User: How can a nanobody grip a site that combines exposed hydrophobic side chains with acidic and polar ones? My target is an ABM domain-containing protein.

Target sequence: MLYTLVRLPKIKDGKDAEFREWFARSNEAFSKYPGFISRVLLEPNQGGNYASVVMHESLETFLAMHNSEEHDVLRNEVDAYFEGDPRPEFYTKVIG

Starting nanobody: QVQLQESGGGLVQPGGSLRLSCAASGYKLSMIDLNWVRQAPGEGREWVSGISRNGGSTYYADSVKGRFTIARDNVKNTLYLLMDSLKSDDTAVYYCARLPFPFPDVDLAQYWGQGTQVTVSS

A model of the two together, with the target as the first chain:
Amino acid sequence: MLYTLVRLPKIKDGKDAEFREWFARSNEAFSKYPGFISRVLLEPNQGGNYASVVMHESLETFLAMHNSEEHDVLRNEVDAYFEGDPRPEFYTKVIG
Amino acid sequence: QVQLQESGGGLVQPGGSLRLSCAASGYKLSMIDLNWVRQAPGEGREWVSGISRNGGSTYYADSVKGRFTIARDNVKNTLYLLMDSLKSDDTAVYYCARLPFPFPDVDLAQYWGQGTQVTVSS
Repeated sequence: MLYTLVRLPKIKDGKDAEFREWFARSNEAFSKYPGFISRVLLEPNQGGNYASVVMHESLETFLAMHNSEEHDVLRNEVDAYFEGDPRPEFYTKVIG
Repeated sequence: QVQLQESGGGLVQPGGSLRLSCAASGYKLSMIDLNWVRQAPGEGREWVSGISRNGGSTYYADSVKGRFTIARDNVKNTLYLLMDSLKSDDTAVYYCARLPFPFPDVDLAQYWGQGTQVTVSS
């Protein structure tokens, strides 16, 4: 099981609602892919940027979703709302 | 299916320069994060540099920082690697690659070109 913590860039001023709608729509689209488990958006409690925690059954299923044309289209749509690049960190669960 | 074609490799002396090109067909490079990866004989793949689709931010491995420059021309649909101050350790086959992010993890490569040989020989 693969955990990915994605640190999102700052959302452009005035685009928060569009970004949240995009996240929900993209989440629904991605949930149909084999090996997708969950994808959540986290709002910081104290200033800063959103983060996302994403779970896939394996690195292979993660790559299959991220290689898709549907992912690329959705990822390019959100560029209109980002000030920078998402930064992933990959984790394997050891306790829990 | 995207197809990537690297070119611009060759034989150079230490301290020399080369510009590698990576042309894509059937896909817009502006839609993806792009990377250069290299593989020396008998060694694993080494991430060299990445460029993001968003804003064109650039990233470099410590071994090439200050010597290599990555660039993308979205009009020509071509990725470049300008290599200066080449050293014998830079001898490798160079590949342009799609990774999910413009950051190191060569095991995540989704598309590979045929590669172009760079040989730095004294």

Reply: It has to cover the greasy surface while offering partners to the polar groups it takes away from water. The structures and outcomes here come from a prediction model, not from measurement, and real binding may differ. Numbering is sequential along each chain, with no antibody scheme. Each design is compared with the baseline, the best design so far.

User: Is the R98N design a stronger binder than the starting nanobody?

Reply: No, it is predicted to be far weaker. In the binder's CDR3, R98 rests against target N67 and forms a salt bridge with D72. Asparagine is shorter and neutral, and the complex can no longer be placed reliably, plausibly because that bridge is gone.

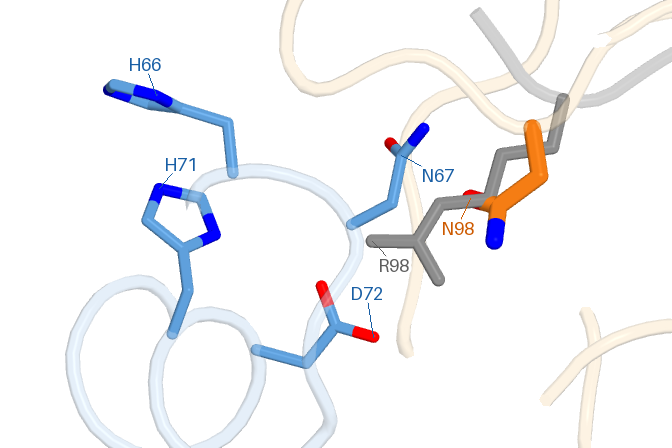
R98N near target H66, N67, H71 and D72, with the old side chain gray, the new one orange and target residues blue. Each close-up shows one of several predicted models, with close polar atoms joined by dashes; a bond that most other predictions lack is treated as absent in the text.

User: If M31Y were made, would binding suffer?

Reply: Yes, it is expected to. M31 in CDR1 lies against target D72, V73 and N76, and its backbone hydrogen-bonds to N76. Tyrosine keeps only the packing against N76, suggesting that a rigid ring fits less well than flexible methionine. New CDR3 contacts with target P88 and F90 apparently do not compensate.

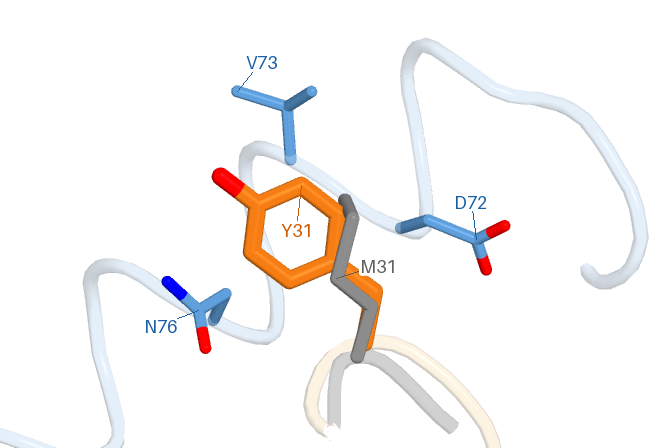
M31Y beside target D72, V73 and N76.

User: I'm worried N54V might wreck binding. Should I be?

Reply: No, predicted binding is about the same. N54 in CDR2 touches target D79 and hydrogen-bonds to the G84 backbone. Valine gives up that bond but nestles against N76 and D79, which may be an even trade. The starting design remains the baseline.

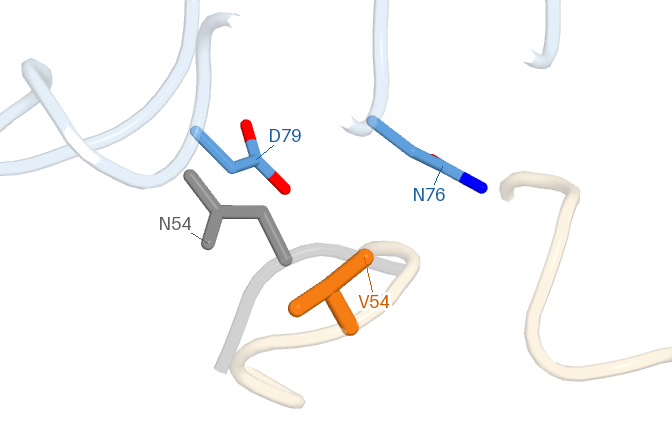
N54V with target N76 and D79, the old binder laid onto the new pose.

User: Does I32L/R53K bind more tightly than the baseline?

Reply: No, modelled binding is far weaker. I32 in CDR1 only grazes target D72, whereas R53 in CDR2 forms a salt bridge with it and leans on target R75 despite their like charges. The mutant has no dependable pose. Lysine keeps the charge, so arginine's shape may matter, but I32L could also be responsible.

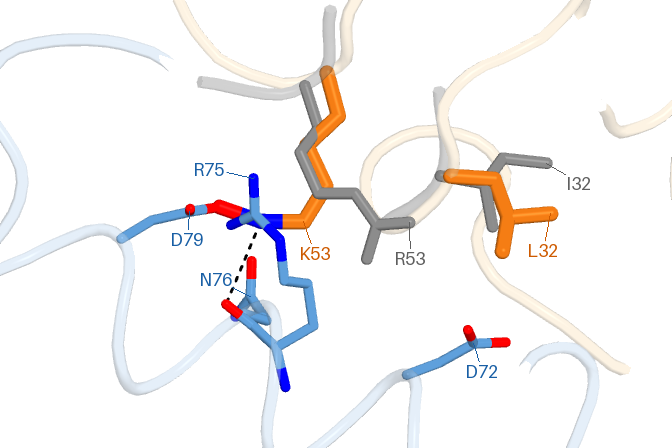
I32L/R53K near target D72, R75, N76 and D79.

User: Is M31V/L108Y a stronger binder than the baseline?

Reply: No, weaker in the prediction. Valine merely brushes target D72, losing methionine's reach to V73 and N76. In CDR3, L108 covers target L59, L63 and F90; tyrosine loses L63, as does binder P100. Either mutation could account for the decline.

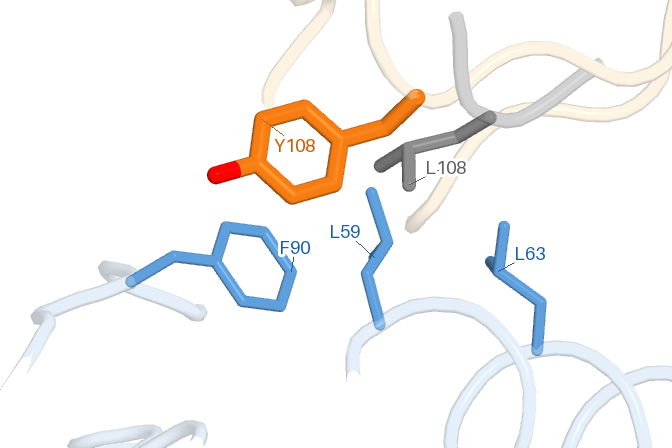
L108Y with target L59, L63 and F90.

User: Would binding suffer with S30R/N54D?

Reply: Yes, it is predicted to. S30 in CDR1 has only a glancing contact with target N76, while N54 sits against target D79. Aspartate there might be repelled, but the mutant's placement is too uncertain to show this or to clear S30R.

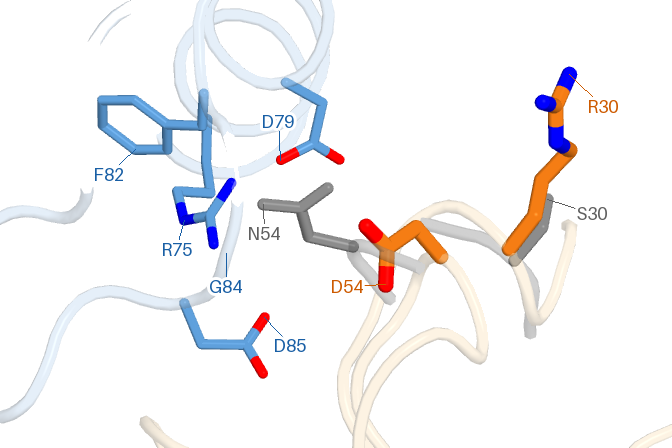
S30R/N54D laid onto the earlier design's pose, near target R75, D79, F82, G84 and D85.

User: Should I worry that S52Y/R53E might wreck binding?

Reply: Yes, binding is predicted to worsen greatly. In the baseline's CDR2, S52 hydrogen-bonds to target D85 and R53 pairs with target D72. No trustworthy pose emerges for the mutant. Glutamate would put an acid opposite an acid, and tyrosine may crowd D85, though their effects cannot be separated.

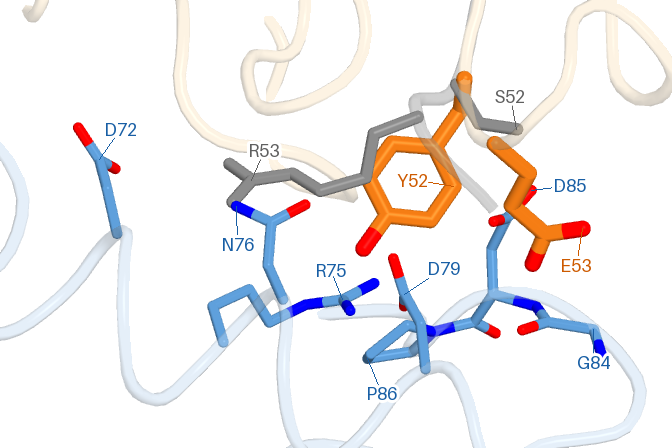
S52Y/R53E laid onto the earlier design's pose, with target residues including D72, R75 and D85.

User: Does P100V bind more tightly than the baseline?

Reply: No, computed binding is essentially unchanged. P100 in CDR3 contacts target F62 and L63, and valine contacts F62 and H66. Either small nonpolar residue seems to serve, and proline stays.

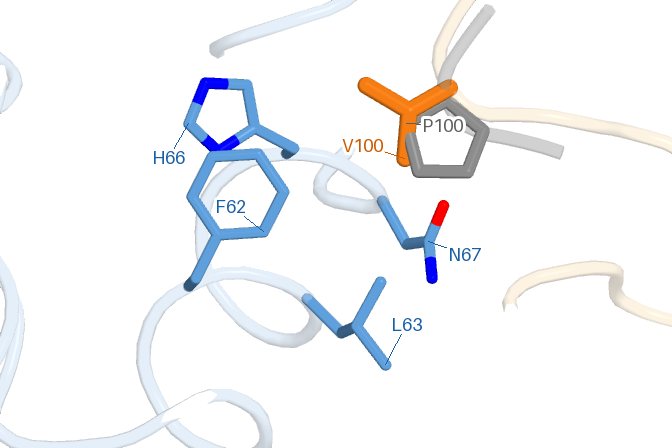
P100V beside target F62, L63, H66 and N67.

User: Is L34V/F103M a stronger binder than the baseline?

Reply: Yes, it is predicted to be stronger, and it becomes the baseline. F103 in CDR3 lies on target R87 and P88, while methionine reaches P88 and F90, a more hydrophobic setting that may suit it. Binder N54 trades its hydrogen bond to target G84 for one to N76, and R98 gains one to target N67. Position 34 in CDR1 makes no lasting target contact either way, but could contribute indirectly.

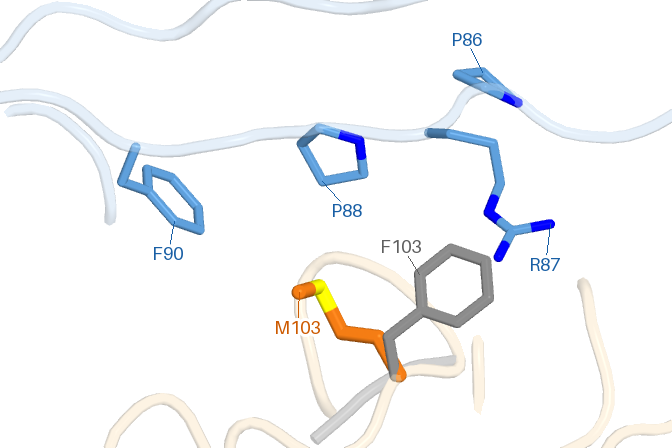
F103M with target P86, R87, P88 and F90.

User: If F101W/L108F were added, would binding suffer?

Reply: Yes, modelled binding suffers. In CDR3, F101 touches target P86 and P88, whereas tryptophan meets F62, P88 and F90. F108 adds target F62 to leucine's partners. Binder P100 loses target L63, and N54 switches hydrogen-bond partners. The enlarged side chains may compete for the same surface, but the contacts give no clear cause.

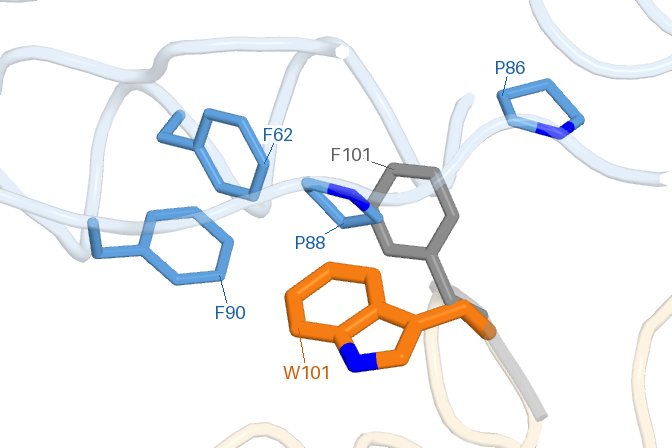
F101W with target F62, P86, P88 and F90.

User: I'm worried about L108F on its own. Should I be?

Reply: No, it seems to leave predicted binding alone. Phenylalanine keeps target L59, L63 and F90 and adds F62, while binder M103 slips off target P88. This points to F101W, alone or in combination, as the previous design's difficulty. The baseline keeps leucine.

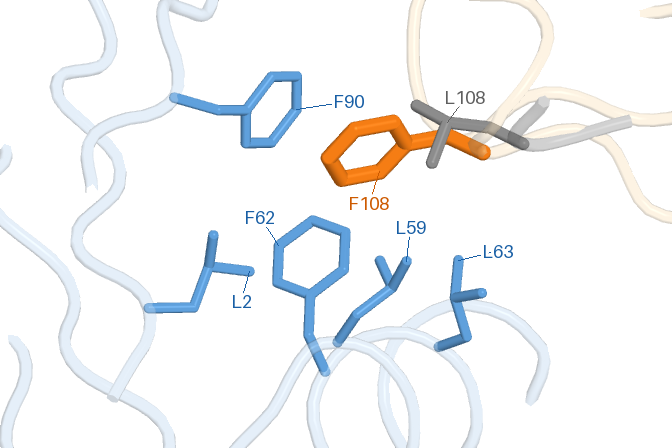
L108F among target L2, L59, F62, L63 and F90.

User: Does R98V/L108G bind more tightly than the baseline?

Reply: No, it is expected to bind far more weakly. Binder R98 hydrogen-bonds to target N67 and the H66 backbone besides pairing with D72, and valine's side chain can do none of this. Glycine also removes the side chain covering target L59, L63 and F90. The resulting pose is unreliable, and both losses probably contribute.

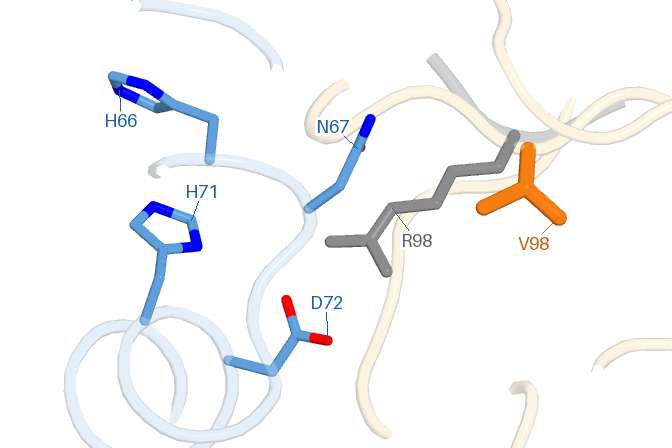
R98V laid onto the earlier design's pose, near target H66, N67, H71 and D72.

User: Is S52T/G55R a stronger binder than the baseline?

Reply: Yes, stronger by prediction, so both mutations carry forward. G55 in CDR2 has no persistent target contact. Arginine forms a salt bridge with target D85, lies against G84 and hydrogen-bonds to the F82 and G84 backbones. T52 rests on D85 where serine makes a hydrogen bond. Elsewhere, binder F101 gains target R87 and P100 loses L63. A long cation reaching this acidic loop is the likelier cause, although neither mutation is isolated.

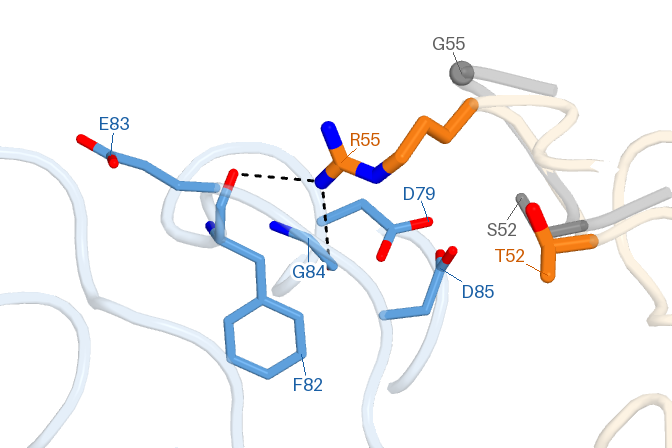
S52T/G55R near target D79, F82, E83, G84 and D85.

User: Would binding suffer with N54D/S57T?

Reply: Yes, it is predicted to. Binder N54 now hydrogen-bonds to target N76 and D79; aspartate loses those bonds and brings its negative charge close to D79. Serine and threonine at CDR2 position 57 both bond to target D85, so repulsion at position 54 is the more plausible reason.

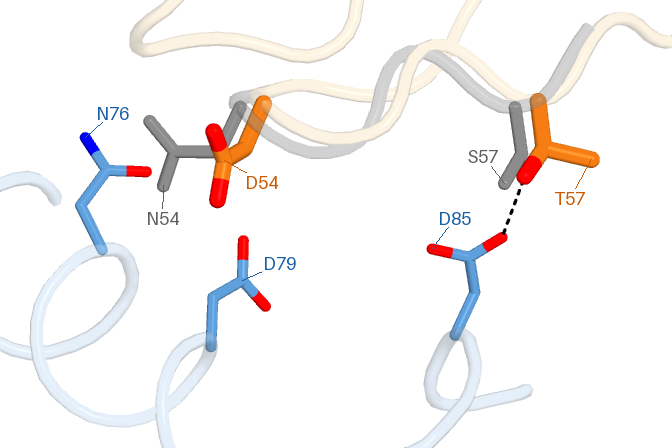
N54D/S57T with target N76, D79 and D85.

User: Should I worry about D107W?

Reply: No, computed binding holds about steady. D107 in CDR3 skims target L59 and L63, while tryptophan settles against L59 and F90. The contacts do not explain why this extra packing brings no clear benefit, and the mutation is not kept.

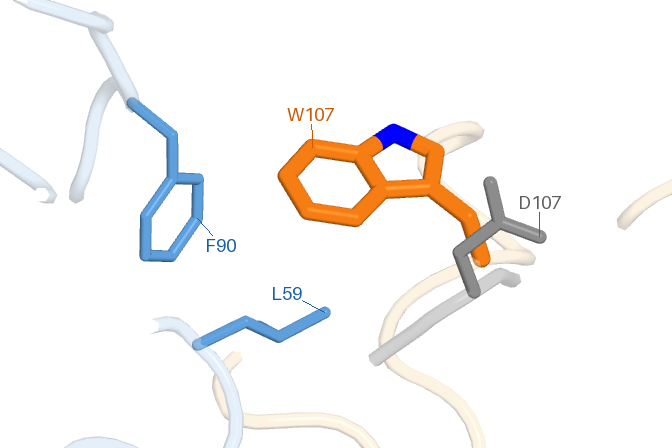
D107W beside target L59 and F90.

User: Does L108F, made on the present baseline, bind more tightly?

Reply: Yes, it is predicted to, and it becomes the baseline. Leucine here touches only target L59 and F90, and phenylalanine adds F62 and L63, though binder M103 again loses target P88. In the earlier baseline, leucine already reaches L63, so the ring may now have more of a gap to fill.

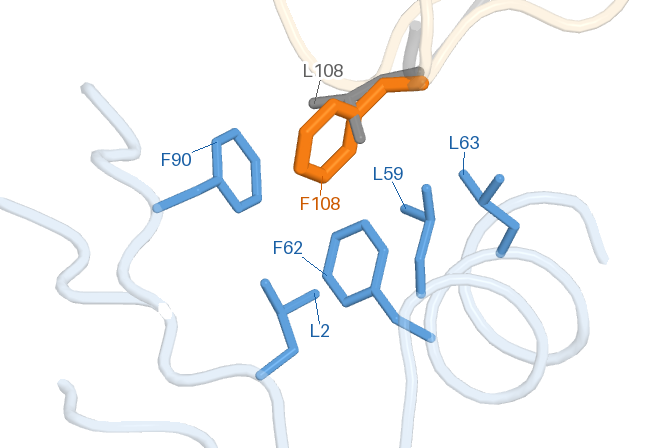
L108F among target L2, L59, F62, L63 and F90.

User: Is I32H/R98L a stronger binder than the baseline?

Reply: No, modelled binding is far weaker. Histidine, like isoleucine, hardly reaches target D72. Leucine loses R98's bonds to target H66, N67 and D72, and binder Y27 and M31 also let go of D72. Losing the arginine is the likely cause.

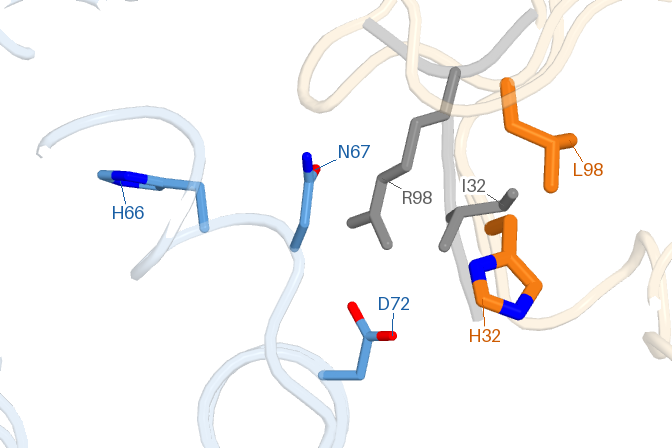
I32H/R98L near target H66, N67 and D72.

User: Which design is best overall?

Reply: The one carrying L34V/S52T/G55R/F103M/L108F. It is predicted to bind far better than the start, with a confidently modelled interface.

Its sequence: QVQLQESGGGLVQPGGSLRLSCAASGYKLSMIDVNWVRQAPGEGREWVSGITRNRGSTYYADSVKGRFTIARDNVKNTLYLLMDSLKSDDTAVYYCARLPFPMPDVDFAQYWGQGTQVTVSS

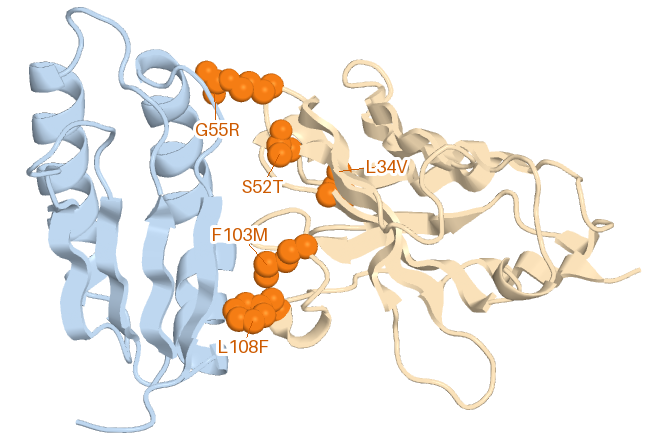
The whole final complex, with the target pale blue, the binder pale orange and side chains that differ from the start as orange spheres.

User: What does this target want from a binder?

Reply: The predictions favor arginines facing its acids. Binder R98, against target D72 and N67, has the clearest support, since every design replacing it fares far worse. R53 also pairs with D72, and R55 reaches target D85 or, in the final design, D79, though the evidence for both comes from paired mutations. Around them, the favored binder has flexible M31, a neutral residue at 54, and hydroxyl groups from Y27 toward target D72 and from T52 and S57 toward D85.

Over target L59, F62, L63, P88 and F90, the predictions favor fitted nonpolar side chains in CDR3: proline or valine at 100, F101, M103 (introduced with V34), and F108, whose benefit depends on the rest of the design. They disfavor designs with acids at binder positions 53 or 54, tyrosine at 31 or 52, or glycine at 108, and they give no reward for bulk alone.